# Mutating a minibinder against an Anaeromassilibacillus HPr domain

## The starting design

The starting design is a helical minibinder of 74 residues, modelled against an HPr domain-containing protein from Anaeromassilibacillus sp. An172. All structures and binding effects described here come from computation rather than experiment.

Target sequence: MEVFKLYTRNIIIKNLDDAKSIVNIANKYKNLSIKISKDDYSIDAHSIMGVISMGVLNSEFSGAISLNVDGDVPEDFKKDIENYVVNESL

Starting binder: SNLLNFMIRILKPVSGDLKKAEKVAKKALKALEEHDSVEDRAKDIAKIFKKDLGEDPLGGIPVEFLALDFAKLN

Modelled complex:
């Protein structure tokens, strides 16, 4: 079995409302190992404090961060996060 | 302290008011100091959040989730 991450997207969390939405999405998929990371630190996307801290401490919601999921990712999860994915010039 | 400042920074967007964030953070820090167990800390902090952060401060996410995260800080 390979040990790399199977699903990775760059996302932006612009404010508290985005942070709440990401946590609500993560909690719909409790069986997924969902991490949000930047540089040397990573947090569990199921943690509301973790997601808020990533947005607050990472240039006050200004930079793209990495969303990483181990294993199979349902299509409805991909649809749920699409609004937060970086698809345009920054 | 560094811990208090971190709590204030997390609570500011939740409360919308720096003075409220400071008051709530100080109460949460006291709960950490008064209890040894994460469970007891989380119960007290959740009560603080329900009392002082207004209605539905996390937009449908139970404040108990944030309280549990705070209870694990040390």
């Amino acid at each position: 079995m390979e040990v790399f991450k199977l699903y990775t997207r760059n996302i932006i969390i612009k404010n508290l409302d985005d942070a709440k939405s990401i946590v609500n999405i993560a909690n719909k998929y409790k069986n997924l190992s969902i991490k949000i990371s930047k540089d040397d630190y990573s947090i569990d996307a199921h943690s509301i404090m973790g997601v808020i801290s990533m947005g607050v401490l990472n240039s006050e919601f200004s930079g793209a961060i990495s969303l990483n999921v181990d294993g199979d990712v349902p299509e409805d999860f991909k649809k749920d996060i699409e609004n937060y994915v970086v698809n345009e010039s920054l | 302290s560094n811990l208090l400042n971190f709590m204030i920074r997390i609570l500011k967007p939740v409360s919308g008011d720096l003075k409220k964030a400071e008051k709530v953070a100080k109460k949460a820090l006291k709960a950490l100091e008064e209890h040894d167990s994460v469970e007891d800390r989380a119960k007290d902090i959740a009560k603080i959040f329900k009392k002082d952060l207004g209605e539905d401060p996390l937009g449908g996410i139970p404040v108990e989730f944030l309280a549990l995260d705070f209870a694990k800080l040390n």

From binder helix 1, Phe6 rests on the target's Ser53, Arg9 on Val56, Ile10 on Met49, Ile52 and Ser53, and Val14 on Leu16. The binder's loop residue Ile61 lies against Lys20, Val23 and Asn24. Leu66, Asp69 and Phe70 of helix 4, with Leu73 just beyond, surround the target's Met49. Each round mutates the current lead, the best design so far, so mutated positions always belong to the binder.

## Round 1: K51N + N74Q

Neither Lys51 in helix 3 nor the terminal Asn74 steadily touches the target. The K51N + N74Q variant is predicted to keep the affinity of the current lead, which stays unchanged. Both replacements also remain outside the interface.

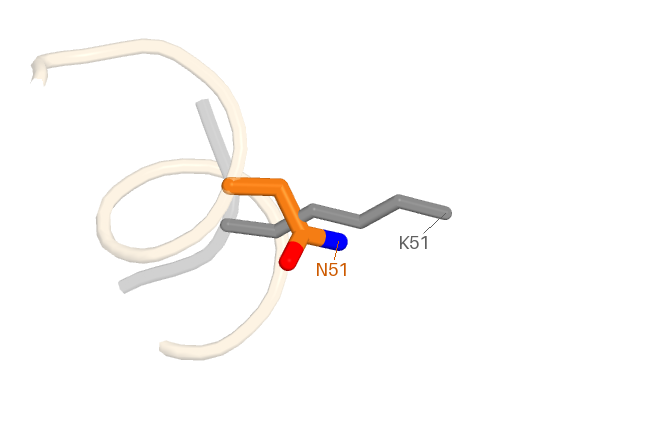
K51N, with no target residue close enough to draw; close-ups show old side chains in gray, new ones in orange and target residues in blue. Dashes in these pictures mark polar contacts in a single prediction; the description keeps to bonds found in a majority of the models.

## Round 2: I61V + L66H

Ile61 meets the target's Lys20, Val23 and Asn24, while Leu66 covers Ile48 and Met49. The I61V + L66H variant's predicted binding falls far below the current lead's. No reliable binding arrangement emerges. Valine shortens one hydrophobic contact and histidine brings polarity to another; either or both could be responsible.

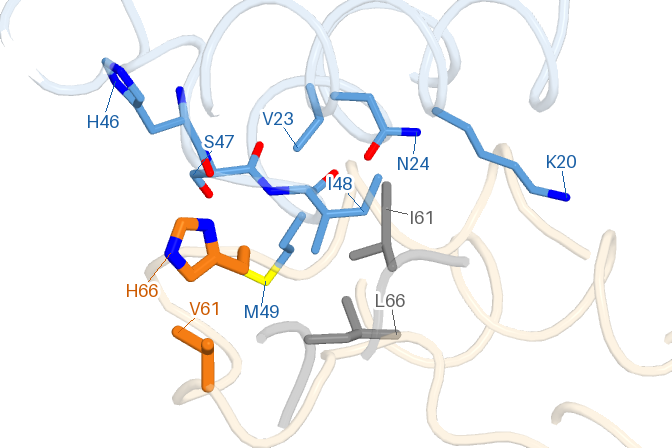
I61V + L66H, overlaid on the lead's pose, near target Lys20, Val23, Asn24 and His46 to Met49.

## Round 3: F6H

Phe6 in helix 1 lies against the target's Ser53. Upon F6H, the complex is predicted to form far less readily, and the binder cannot be placed with confidence. Histidine keeps a ring but is smaller and more polar, suggesting that this site favors hydrophobic bulk.

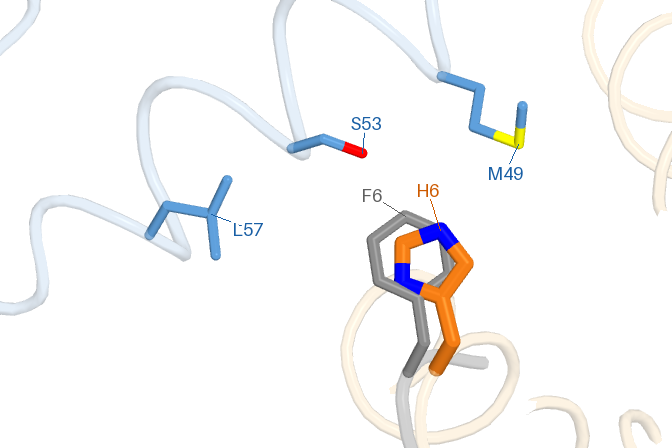
F6H beside target Met49, Ser53 and Leu57.

## Round 4: R9K

Arg9 in helix 1 leans on the target's Val56. The R9K variant is expected to bind about as well as the current lead and is not adopted. Lysine only grazes Val56, so that contact seems to contribute little.

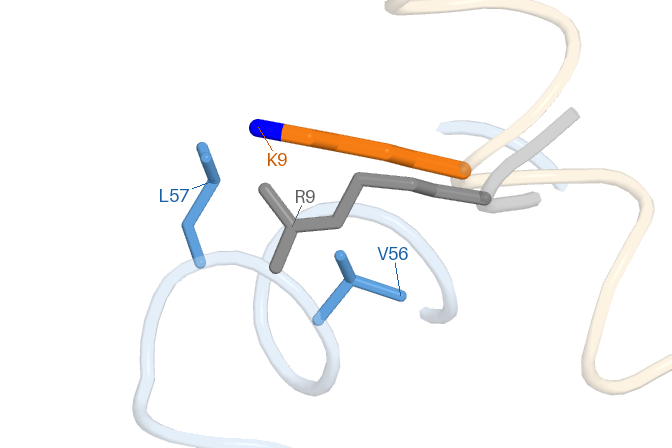
R9K beside target Val56 and Leu57.

## Round 5: D69K

Asp69 hydrogen-bonds to the target's Ser47 and the backbone of Met49, and also rests against Met49. The D69K variant is predicted to lose much of its affinity. Its position on the target becomes uncertain. Ser47 leads into a target helix, whose exposed backbone NH groups would suit a carboxylate. Lysine, long and positive, cannot accept such hydrogen bonds.

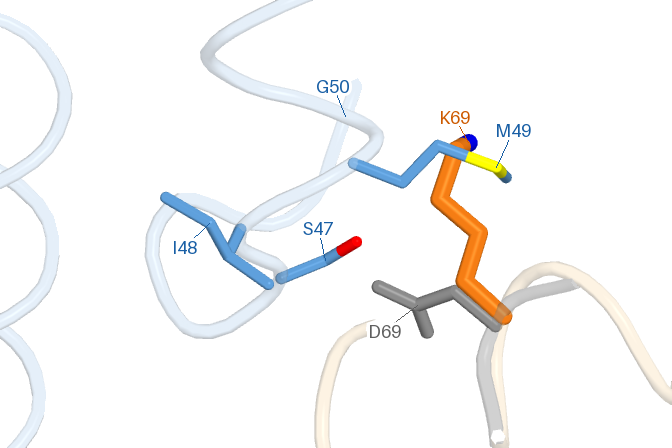
D69K, overlaid on the lead's pose, near target Ser47, Ile48, Met49 and Gly50.

## Round 6: P13V

Pro13 in helix 1 only brushes the target's Leu16, Ile52 and Val56. The P13V variant's predicted binding far outperforms that of the current lead, which it replaces. Val13 sits firmly against those same residues, and binder Arg9 gains contact with Leu57. The branched side chain probably fills this hydrophobic patch better, and restoring the backbone NH that proline lacks may also steady the helix.

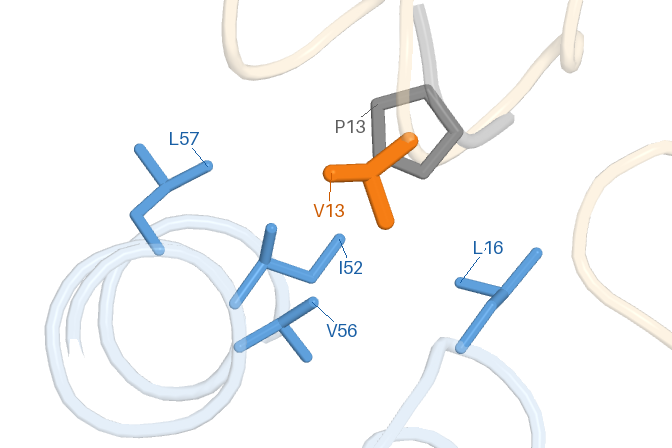
P13V among target Leu16, Ile52, Val56 and Leu57.

## Round 7: L32I + K51N

Leu32 in helix 2 and Lys51 have no lasting target contact. With L32I + K51N, the modelled complex forms about as readily, and the P13V design remains the lead. Neither new side chain engages the target.

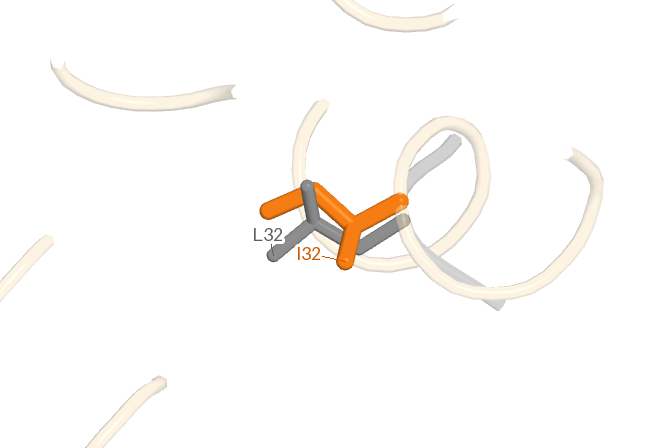
L32I, with no target residue close enough to draw.

## Round 8: F70H + L73A

Phe70 and Leu73 both press on the target's Met49. The F70H + L73A variant is predicted to bind far less avidly than the current lead. It finds no dependable pose. A more polar ring and a truncated side chain plausibly strip hydrophobic cover from the methionine, though their effects cannot be separated.

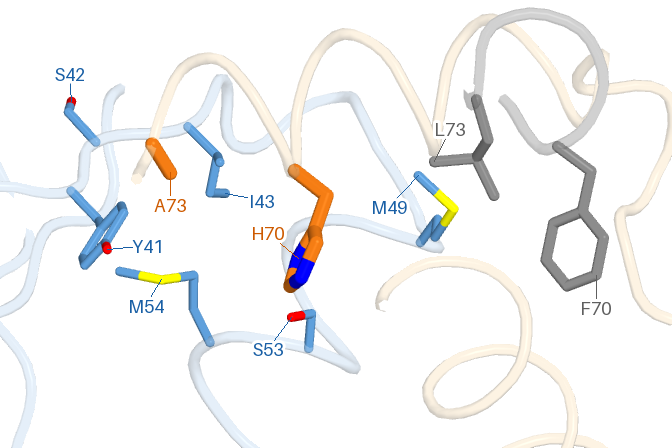
F70H + L73A, overlaid on the lead's pose, near target Tyr41, Ser42, Ile43, Met49, Ser53 and Met54.

## Round 9: R9K

In the current lead, Arg9 rests on the target's Leu57. The R9K variant is predicted to retain the lead's affinity and is set aside. Lysine preserves the contact, presumably because both side chains have a long aliphatic stem.

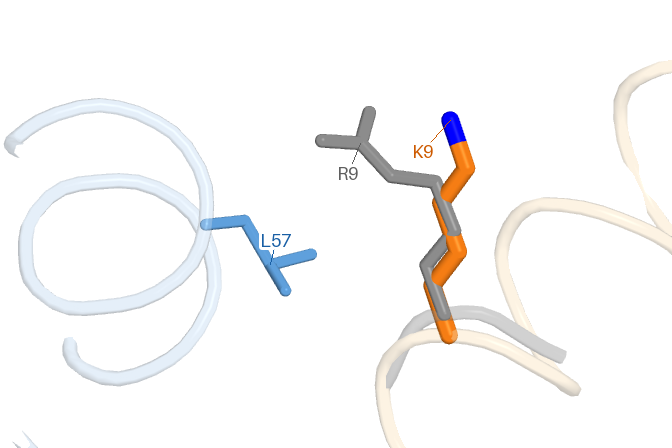
R9K beside target Leu57.

## Round 10: L66F + F70R

Leu66 contacts the target's Ile48 and Met49, and Phe70 adjoins Met49. The L66F + F70R variant's computed binding greatly underperforms the current lead's. The complex has no well-defined geometry. Phenylalanine may crowd the leucine site, or arginine may put charge against a nonpolar surface; neither is tested alone.

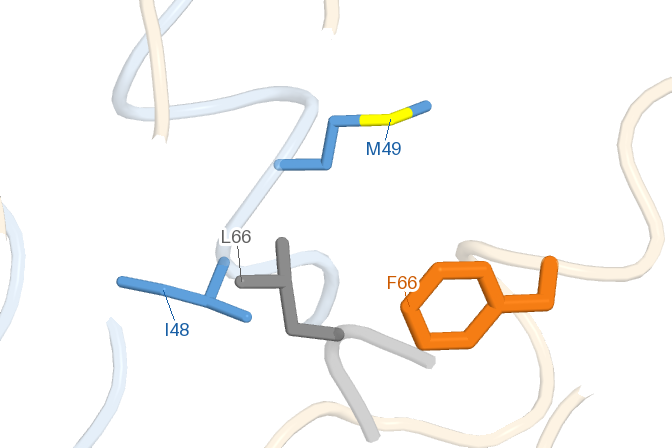
L66F, overlaid on the lead's pose, near target Ile48 and Met49.

## Round 11: E55D

Glu55 occupies a loop, without steady target contact. Upon E55D, the complex is expected to form as readily as before, leaving the lead in place. Aspartate keeps the charge and likewise stays off the interface.

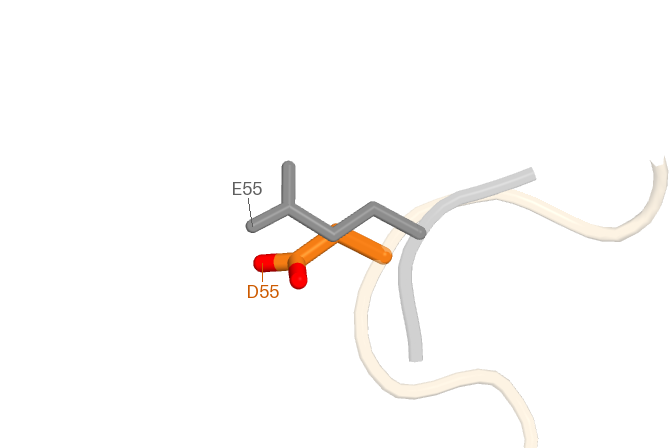
E55D, with no target residue close enough to draw.

## Round 12: F6N

Phe6 now touches the target's Met49 as well as Ser53. The F6N variant is predicted to bind less avidly than the current lead. Asn6 holds no steady contact, and binder Ile10 loses touch with Ser53. As with histidine, a smaller, polar residue appears a poor substitute, although the contacts do not explain why this loss is milder.

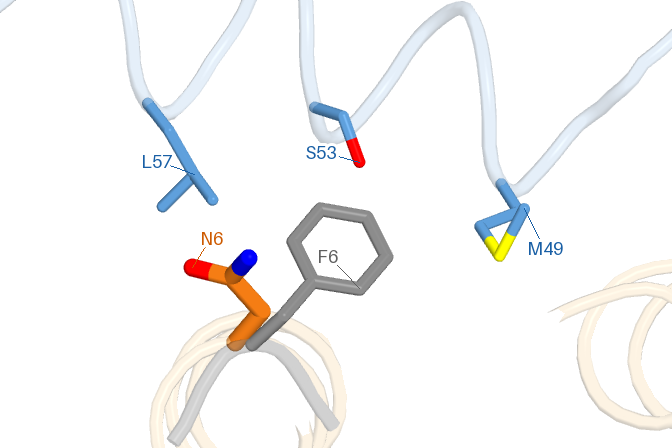
F6N beside target Met49, Ser53 and Leu57.

## Round 13: L18E + G60D

Neither Leu18 in helix 2 nor the loop residue Gly60 makes steady target contact. The L18E + G60D variant is predicted to gain affinity and becomes the current lead. Glu18 stays off the interface, and Asp60 just skims the target's Asn24, too little to explain the gain. Added negative charge might complement the nearby target Lys20, or the loop might stiffen, but neither mutation can be credited individually.

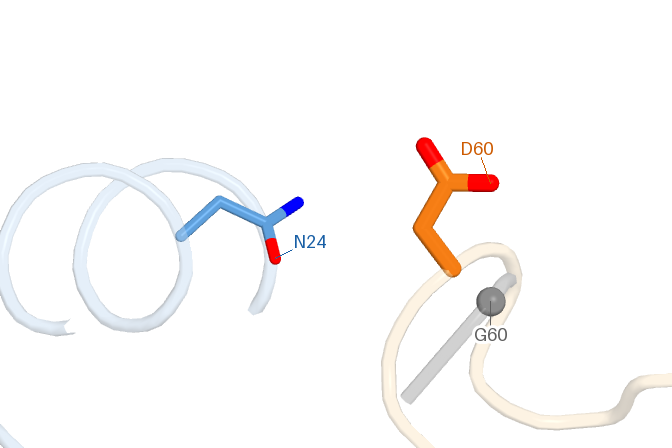
G60D beside target Asn24.

## Round 14: R9K + S15T

Arg9 lies on the target's Leu57, while Ser15 in helix 1 has no regular partner. The R9K + S15T variant's predicted binding parallels the current lead's, and neither mutation is kept. Lys9 maintains the Leu57 contact, and Thr15 adds none.

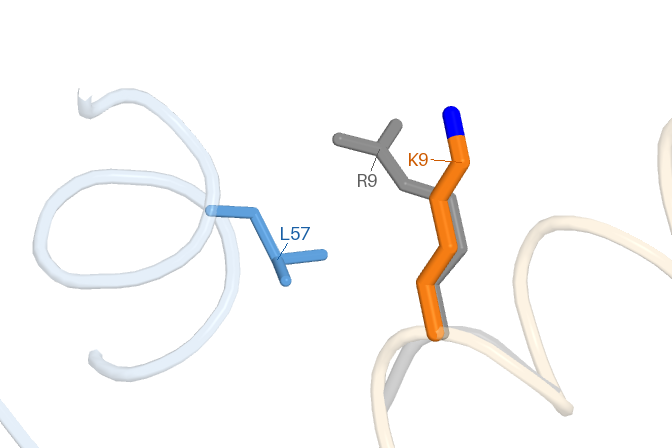
R9K beside target Leu57.

## Round 15: R9K

Arg9, still against the target's Leu57, is now mutated alone. Upon R9K, the modelled complex forms about as readily, so the lead keeps arginine. Lysine again reaches Leu57, suggesting that the guanidinium group is dispensable.

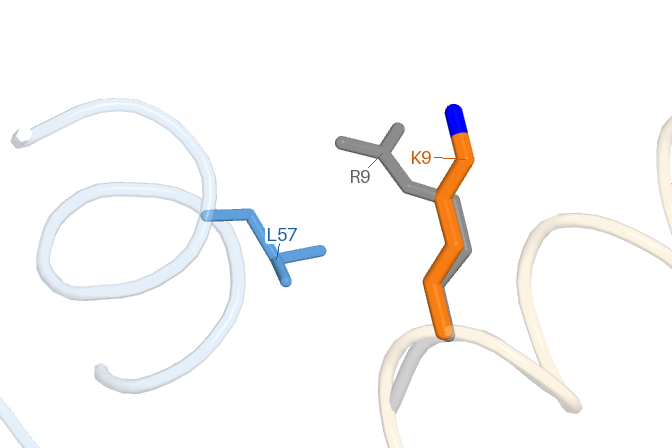
R9K next to target Leu57.

## Round 16: D56N + N74Q

The loop residues Asp56 and Asn74 lack persistent target contacts. The D56N + N74Q variant is expected to bind about as well as the current lead and is not carried forward. Both replacements stay clear of the target, which fits the unchanged outcome.

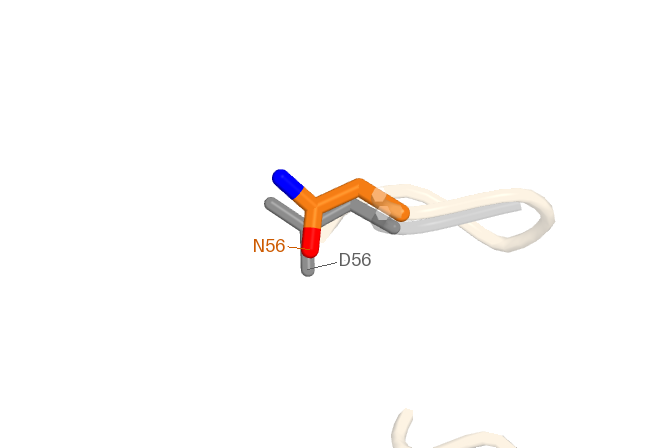
D56N, with no target residue close enough to draw.

## The final design

The best design carries P13V + L18E + G60D. It has a confidently modelled interface and is predicted to bind far better than the starting design.

Final binder: SNLLNFMIRILKVVSGDEKKAEKVAKKALKALEEHDSVEDRAKDIAKIFKKDLGEDPLGDIPVEFLALDFAKLN

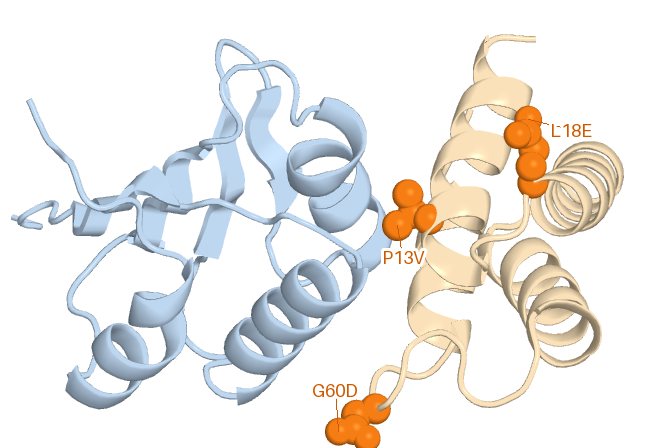
The final complex, with the target in pale blue, the binder in pale orange and side chains that differ from the start as orange spheres.

## What the target wants from a binder

The predictions favor a largely hydrophobic interface with a polar anchor. Binder Phe6, Ile10, Leu66, Phe70 and Leu73 enclose the target's Met49, while Ile61 covers Lys20, Val23 and Asn24. Position 6 prefers phenylalanine to smaller polar residues. Support for keeping Ile61, Leu66, Phe70 and Leu73 comes from paired mutations, and Ile10 is untested.

Position 13 favors valine over proline against the target's Leu16, Ile52 and Val56, the largest predicted gain. The anchor is Asp69, whose carboxylate finally bonds to the target's Ser47 and the backbones of Ile48 and Met49. Position 9 accepts arginine or lysine, and Glu18 and Asp60 are favored as a pair, for uncertain reasons.

The predictions argue against a positive residue at position 69 and against shrinking the hydrophobic side chains around the target's Met49 or making them polar. Conservative changes away from the interface offer little.